Side-chain changes in a minibinder for a sigma-70 family RNA polymerase sigma factor

The starting design is a 63-residue minibinder that lays two helices against a largely helical site on a sigma-70 family RNA polymerase sigma factor from Actinomycetota. All structures and changes in binding described here are computed, not measured.

Target sequence: MDDRRRRFQRIYDDNYELILGYALRRTATADDAADVVADTFLTAWRRLDDVPDGERARLWLYGTARKLLGNHYRSLHRQRRLTEQLRTDLPRLVGHTTSATGDGPDADSISAAFARLTGQDRDLLILVGWEDLDPGQIAEVLGCTRATARVRLHRARKRFTQALEKEGLQRNGAGGHEVSGWATARPGQEETR

Starting design: DSVEILIYIVIASAIITLSFYAALAKRKAEKGEPGVETVLKIIAKKLKELKEKLDRLIKKENS

A model of the two together, with the target as the first chain:
């Protein structure tokens, strides 16, 4: 096994989860996501001399996956559900974190605010929040200048802050609301069976 | 700008990304496909990493 094969294996092992997560967010099916992952790493193998060393490989791979998908951003309204593991563990983590920062928004408000954003703004904030990219790295992924990436990131953050504020106002204003106004008589009392 | 908003961005990003992993695990389990355990291990690893990241950001916010 030569040094090229060893280098590629490290790139694959270090980045497989990143590329899978990216593809899953942007494809309609798991099979399509698997195809994007396979095509991304096939491209990396064919162009291994172009793939940077270290952390910058991640940026190259993400940019490659983005090009393979084009601009096919997907709405957060895909029917996704947390697994049982996530339905318990994630709300506890979020509640612990938001309690430590004061009277901040809860997980539902945060999710709703994020859902108000455009797909482009959500993707940009995910690059920050999940992928830990700074503006220079984002610029490399998107094929734009650092200054452009900073402006777009600033605007995305501002829109998210505004969405959080709107969720807080709607939550407070709806404090005495009813769900859809539809009465839910207890079927079990008259007949549950 | 602030560390507080970054914390919420991290939380939102995690909710969305982990939900996609969860949906993948669920589809594999429903279809009898291999790899459910691998996806569940990814979820567990990412939850641990998320907790550590949020703890660091909370310290930064409170410093």
């Amino acid at each position: 096994m030569d040094d090229r094969r060893r280098r590629f294996q490290r790139i694959y092992d270090d980045n497989y989860e990143l590329i899978l997560g990216y593809a899953l967010r942007r494809t309609a099916t798991a099979d399509d996501a698997a195809d994007v992952v396979a095509d991304t790493f096939l491209t990396a193998w064919r162009r291994l001399d172009d793939v940077p060393d270290g952390e910058r490989a991640r940026l190259w791979l993400y940019g490659t996956a983005r090009k393979l998908l084009g601009n096919h951003y997907r709405s957060l309204h895909r029917q996704r559900r947390l697994t049982e593991q996530l339905r318990t563990d994630l709300p506890r983590l979020v509640g612990h974190t938001t309690s430590a920062t004061g009277d901040g928004p809860d997980a539902d408000s945060i999710s709703a605010a994020f859902a108000r954003l455009t797909g482009q703004d959500r993707d940009l904030l995910i690059l920050v929040g999940w992928e830990d990219l700074d503006p220079g790295q984002i610029a490399e992924v998107l094929g734009c200048t650092r200054a452009t990436a900073r402006v777009r990131l600033h605007r995305a953050r501002k829109r998210f802050t505004q969405a959080l504020e709107k969720e807080g106002l709607q939550r407070n204003g709806a404090g005495g609301h009813e769900v859809s106004g539809w009465a839910t008589a207890r079927p079990g009392q008259e007949e549950t069976r | 700008d602030s560390v507080e908003i970054l914390i919420y961005i991290v939380i939102a990003s995690a909710i969305i990304t982990l939900s996609f992993y969860a949906a993948l695990a669920k589809r594999k389990a429903e279809k009898g496909e291999p790899g459910v355990e691998t996806v569940l291990k990814i979820i567990a690893k990412k939850l641990k990493e998320l907790k550590e990241k949020l703890d660091r950001l909370i310290k930064k916010e409170n410093s």

The first helix supplies most of the interface. Its Y8 and I9 lie against target F160, its middle runs past target F114 and W130, and F20 and Y21 reach the region around target L24. The second helix adds hydrophobic contacts with target L93 and T97, and lysine salt bridges to target E17 and D132. Each candidate is made from and compared with the reference, the best design so far. Residues belong to the binder unless marked as the target's.

With L24->E, the predicted grip on the target loosens. Binder L24, late in the first helix, rests on target L24, whereas the glutamate only grazes target A30. Trading a hydrophobic contact for an unpaired charge probably costs binding in this setting.

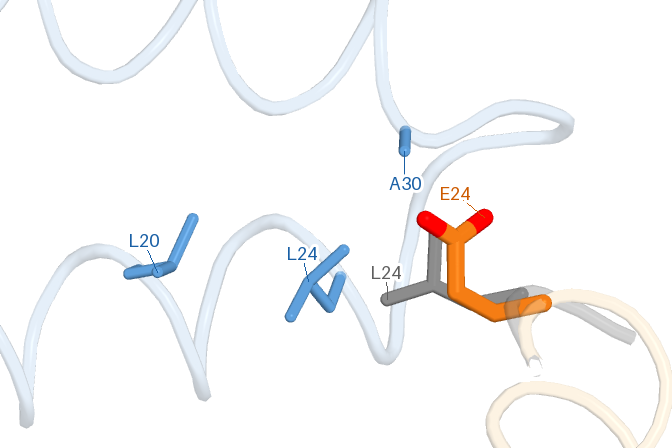
L24->E is shown with the old side chain in gray, the new one in orange, and target L20, L24 and A30 in blue. Dashes in these pictures mark polar contacts in a single prediction; the text follows the consensus of the predictions, so the two can differ.

The F20->A substitution enhances predicted affinity. The first-helix phenylalanine contacts target L24, R25 and R80; alanine keeps only the leucine contact, while K31 gains a salt bridge to target D31. The ring may be too bulky for the helix to settle well. This candidate becomes the reference.

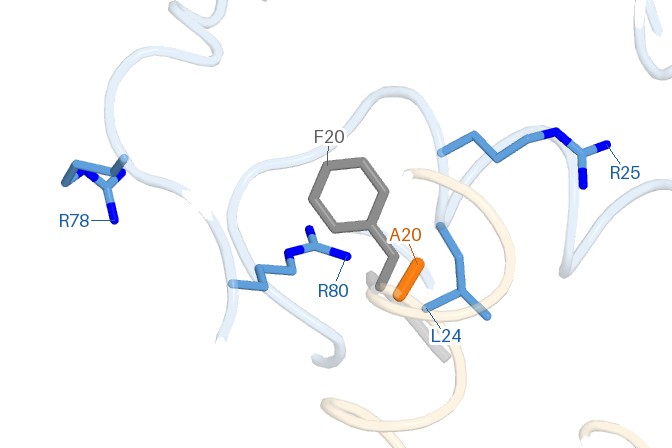
F20->A is shown with target L24, R25, R78 and R80.

For V10->Q/T17->V/L18->Y, the computed effect on binding is strongly unfavorable. In the reference, these first-helix residues meet target G129 (V10), R25 and W130 (T17), and L86 and L90 (L18). The candidate cannot be placed reliably, so its contacts are unknown and no single mutation can be blamed.

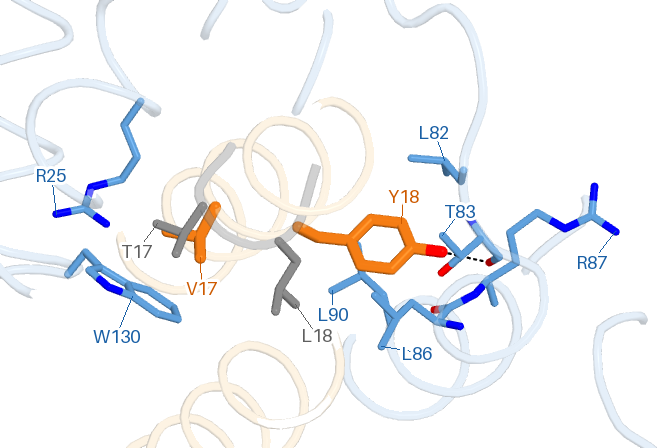
T17->V and L18->Y are shown with target R25, L86, L90 and W130.

The binding prediction for Y21->F is essentially no change. Phenylalanine keeps the tyrosine's contacts with target G21 and L24 and adds target L20, suggesting that the hydroxyl contributes little in this pose. The reference retains tyrosine.

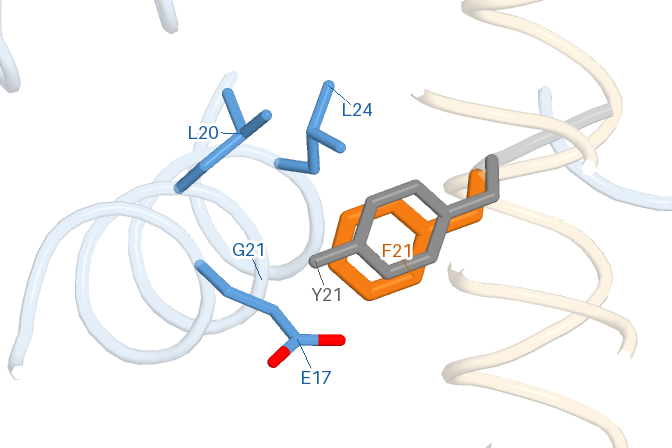
Y21->F is shown with target E17, L20, G21 and L24.

The modelled grip of the A20->R variant loosens sharply. Alanine simply touches target L24, while arginine hydrogen-bonds to the backbone of target L24, T27, A28 and T29. These added bonds do not explain the loss, although a cost for fitting a large side chain here would agree with the benefit of removing phenylalanine.

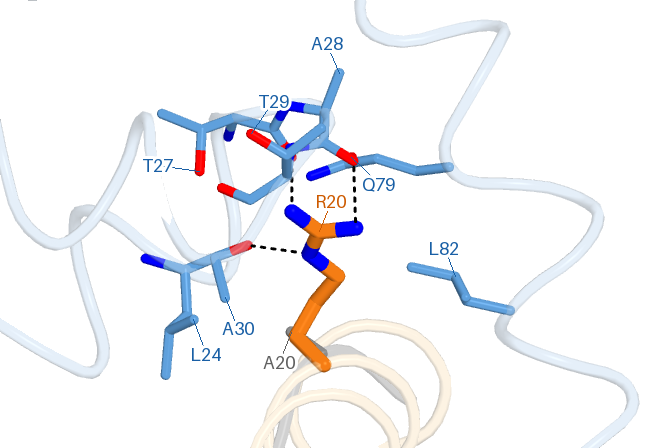
A20->R is shown with target L24, T27, A28 and T29.

Together, R27->E/I42->F/L50->F reduce predicted affinity. Position 27, in the first helix, loses its salt bridge to target D31. In the second helix, F42 lies more fully against target E17, but F50 keeps only target W130, and both it and L54 lose target L93. Either the broken charge pair or the poorer hydrophobic fit could be responsible.

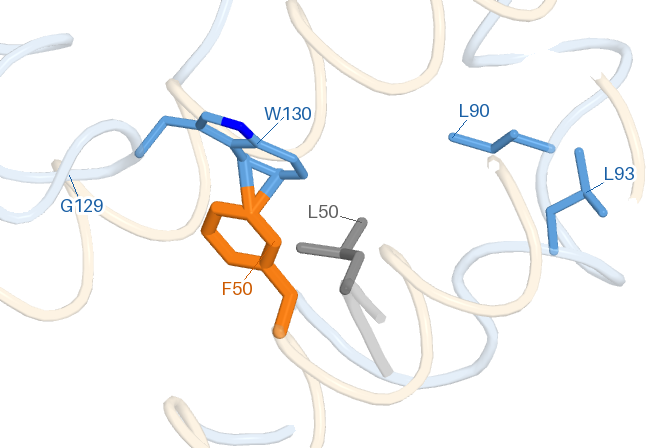
L50->F is shown with target L90, L93, G129 and W130.

When A12->G/A23->E/L24->E is evaluated, the prediction is favorable. All three lie in the first helix. G12 gives up close contact with target F114, and position 23, previously without a steady partner, forms a salt bridge to target R80. E24 leaves target L24 to lie against target T29 and hydrogen-bond to the backbone of target A30. The binder also shifts, bringing S13 against target F114. The new pose may explain why E24, harmful alone earlier, is accommodated, but the credit cannot be divided. All three mutations join A20 in the new reference.

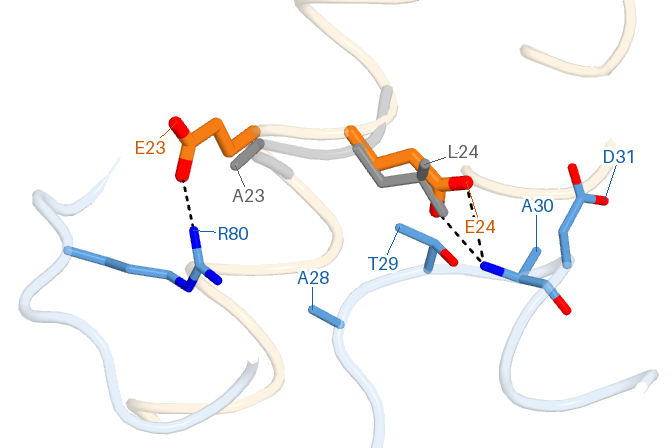
A23->E and L24->E are shown with target T29, A30 and R80, with the old binder overlaid on the new pose.

The computed binding call for Y8->L/I15->F/E24->R is a large loss. In the reference's first helix, Y8 nestles among target P105, I110, F160 and L164, I15 meets target L90, A107 and S111, and E24 bonds to the target backbone. No dependable pose emerges for the candidate. Shrinking one side chain, enlarging another and reversing a charge could each contribute.

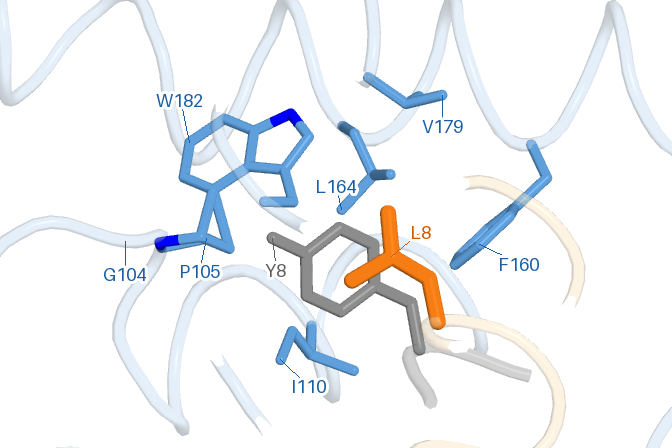
Y8->L is shown with target P105, I110, F160 and L164.

With Y21->M, the grip is predicted to loosen. In the shifted pose, Y21 lies along target L24 and T27 through A30, hydrogen-bonding to target T27 and the backbone of target T29. Methionine, which has neither ring nor hydroxyl, retains only target L24. Binder E24 also comes near the like charge of target D31, so the cause may extend beyond the mutated residue.

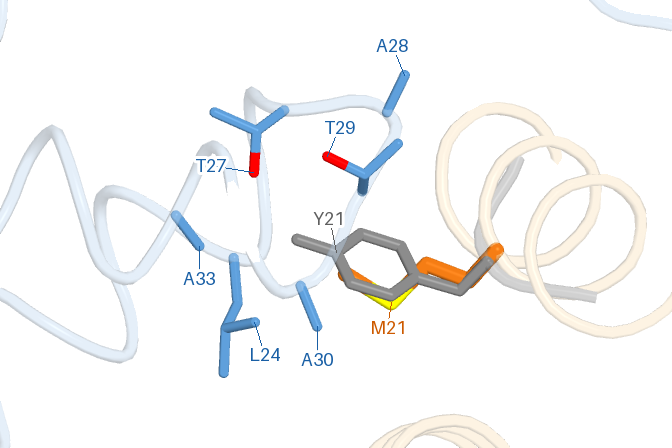
Y21->M is shown with target L24, T27, T29 and A30.

The second-helix mutations K46->R/L50->F/K53->Y lower expected affinity. R46 preserves the hydrogen bond to the backbone of target L24, and F50 adds target L90 to the leucine's contacts. Y53 still bonds to the backbone of target G129 but cannot replace the lysine's salt bridge to target D132. That loss is one plausible cause, as is the bulk of F50, now present in two unfavorable candidates.

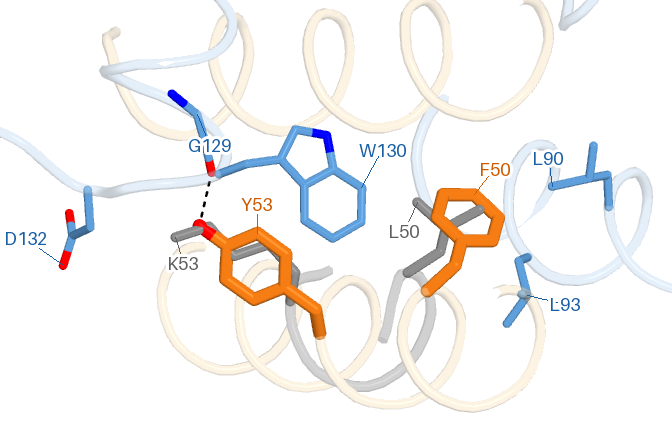
L50->F and K53->Y are shown with target L93, G129, W130 and D132.

For S13->V, the predicted effect on binding is strongly unfavorable. Midway along the first helix, serine sits against target F114 and I126 and hydrogen-bonds to target W130. Valine touches the same residues without that bond, and the binder moves. The site appears to suit a small hydroxyl-bearing side chain better than a branched, nonpolar one.

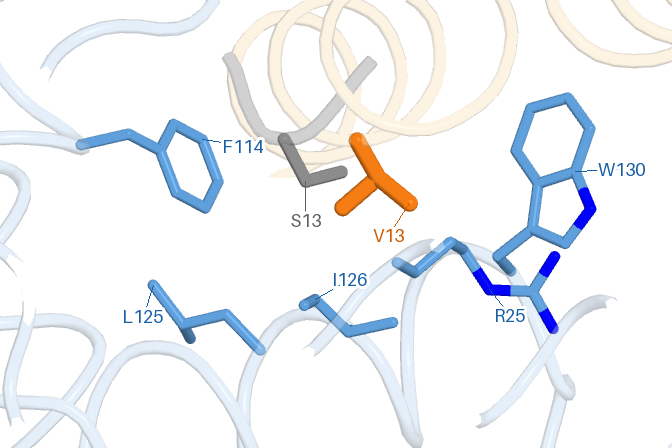
S13->V is shown with target F114, I126 and W130.

The binding prediction for V10->K/A22->S/E24->H is a large loss. Beforehand, V10 contacts target G129 and W130, A22 contacts target T83 and L86, and E24 meets target T29 and A30; afterwards, the placement is too uncertain to interpret. Both candidates with a polar residue at position 10 fare badly, hinting at a nonpolar preference, though neither isolates it.

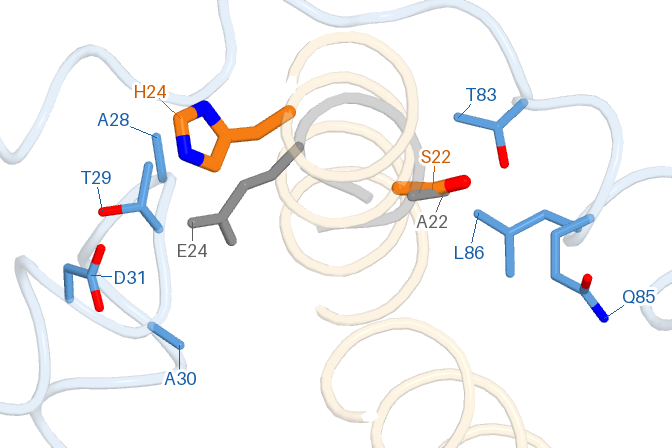
A22->S and E24->H are shown with target T29, A30, T83 and L86.

The computed grip of the V39->L variant loosens. This second-helix position is peripheral: valine brushes target A30, and leucine brushes target L20. These contacts explain little, but S13 loses its hydrogen bond to target W130, so the effect may be indirect.

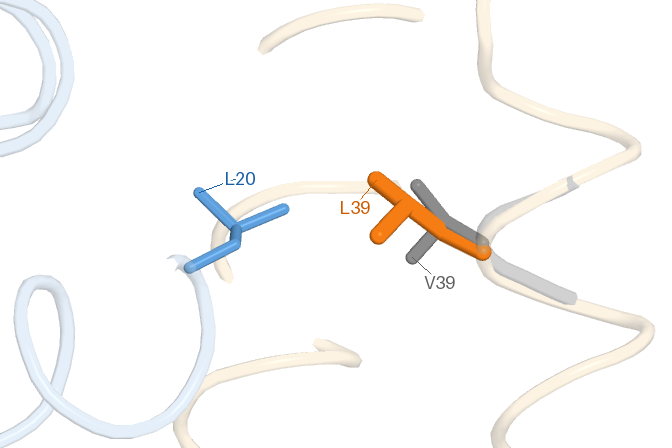
V39->L is shown with target L20, with the old binder overlaid on the new pose.

The Y21->L/I42->L/K46->D combination is roughly neutral for predicted affinity. L21 keeps only target A30, L42 keeps only target L24, and D46 loses the lysine's hydrogen bond to that residue's backbone. The thinner contacts do not account for the unchanged outcome, and they caution against blaming the methionine result at position 21 solely on lost hydrogen bonds. The reference stands.

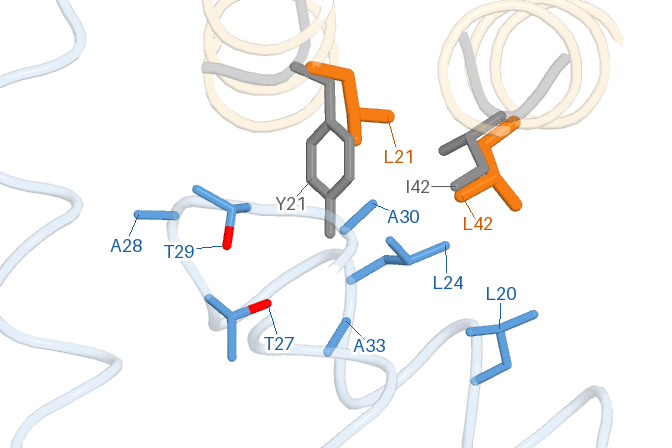
Y21->L and I42->L are shown with target L24, T27, T29 and A30.

When L6->V is evaluated, the prediction is neutral. Leucine, early in the first helix, rests on target V128, while the shorter valine just reaches target G129. This edge contact seems dispensable, and the mutation is not carried forward.

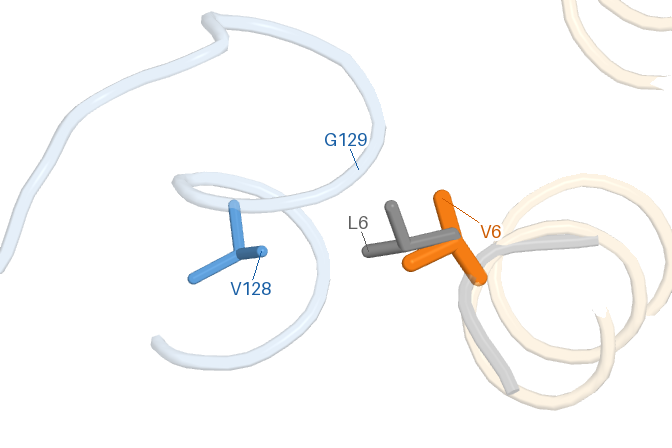
L6->V is shown with target V128 and G129.

The computed binding call for I9->L/L50->R/E61->K is a large loss. In the reference, I9 fits against target L125 and F160, L50 covers target L93 and W130, and E61, near the end of the second helix, has no consistent partner. The candidate has no trustworthy pose. Placing a charge at hydrophobic position 50 is a plausible cause, but the other mutations cannot be excluded.

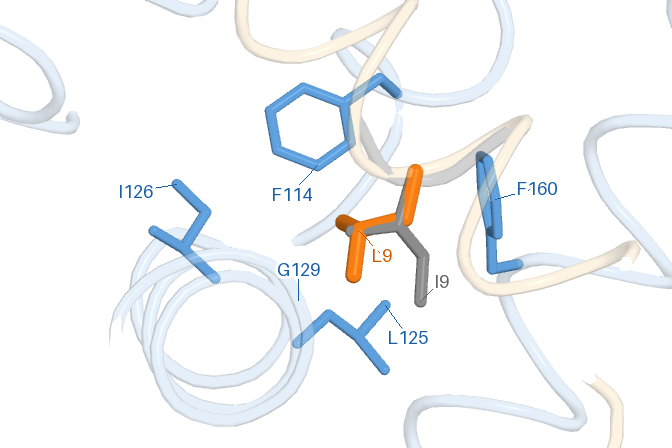
I9->L is shown with target F114, L125 and F160.

With D1->M/A20->N/E23->A, the predicted grip neither tightens nor loosens appreciably. At the N terminus, M1 exchanges a salt bridge to target R157 for packing against target V128, L153 and R157. N20 keeps target A28 but loses target R80, and A23 forfeits the salt bridge to that arginine. The new packing may offset these losses, or the salt bridges may matter little. The reference is unchanged.

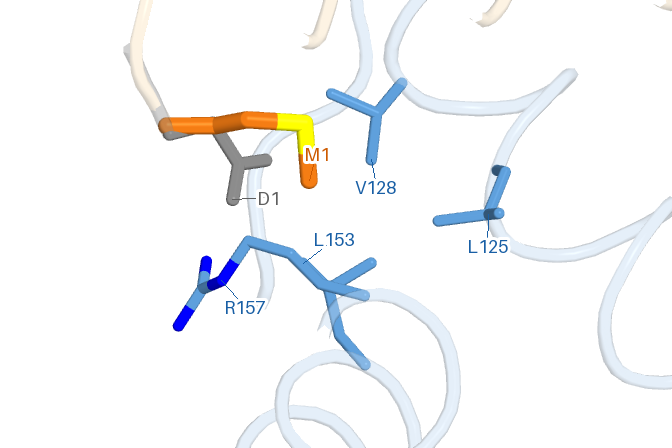
D1->M is shown with target V128, L153 and R157.

The best design overall carries A12->G/F20->A/A23->E/L24->E. It is predicted to bind far better than the starting design, and its interface is modelled with confidence.

Final design: DSVEILIYIVIGSAIITLSAYAEEAKRKAEKGEPGVETVLKIIAKKLKELKEKLDRLIKKENS

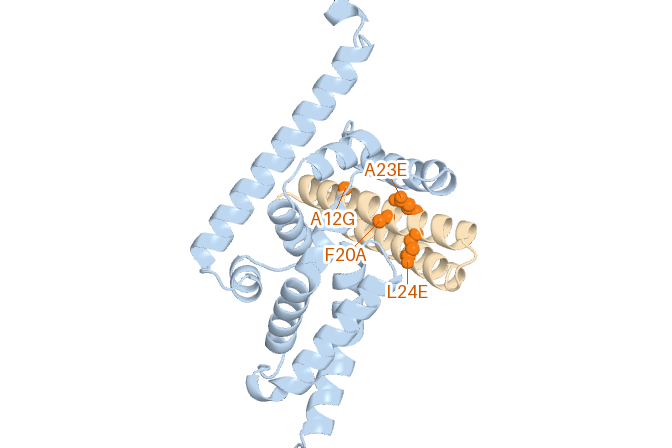
The final complex is shown with the target in pale blue, the binder in pale orange, and side chains that differ from the start as orange spheres.

The predictions favor a first helix with a long hydrophobic face: Y8 and I9 against target F160, V10 against target G129 and W130, and I11, I15, I16 and L18 along the surface that includes target L90, I110 and F114. Within that face, single mutations support serine over valine at position 13, beside target W130, and alanine over phenylalanine or arginine at position 20. Tyrosine suits position 21 better than methionine, although phenylalanine and leucine are tolerated in particular settings. G12, E23 and E24 are favored as a set, with the glutamates reaching target R80 and the backbone of target A30.

On the second helix, the favored design keeps V39, presents aliphatic L50, L54 and I58 to the patch around target L93 and T97, and pairs K53 with target D132. The predictions argue most clearly against large side chains at position 20 and valine at position 13. With less certainty, because the mutations come in groups, they also disfavor a smaller residue at position 8, a polar one at position 10, an aromatic or charged one at position 50, and loss of the positive charge at position 53.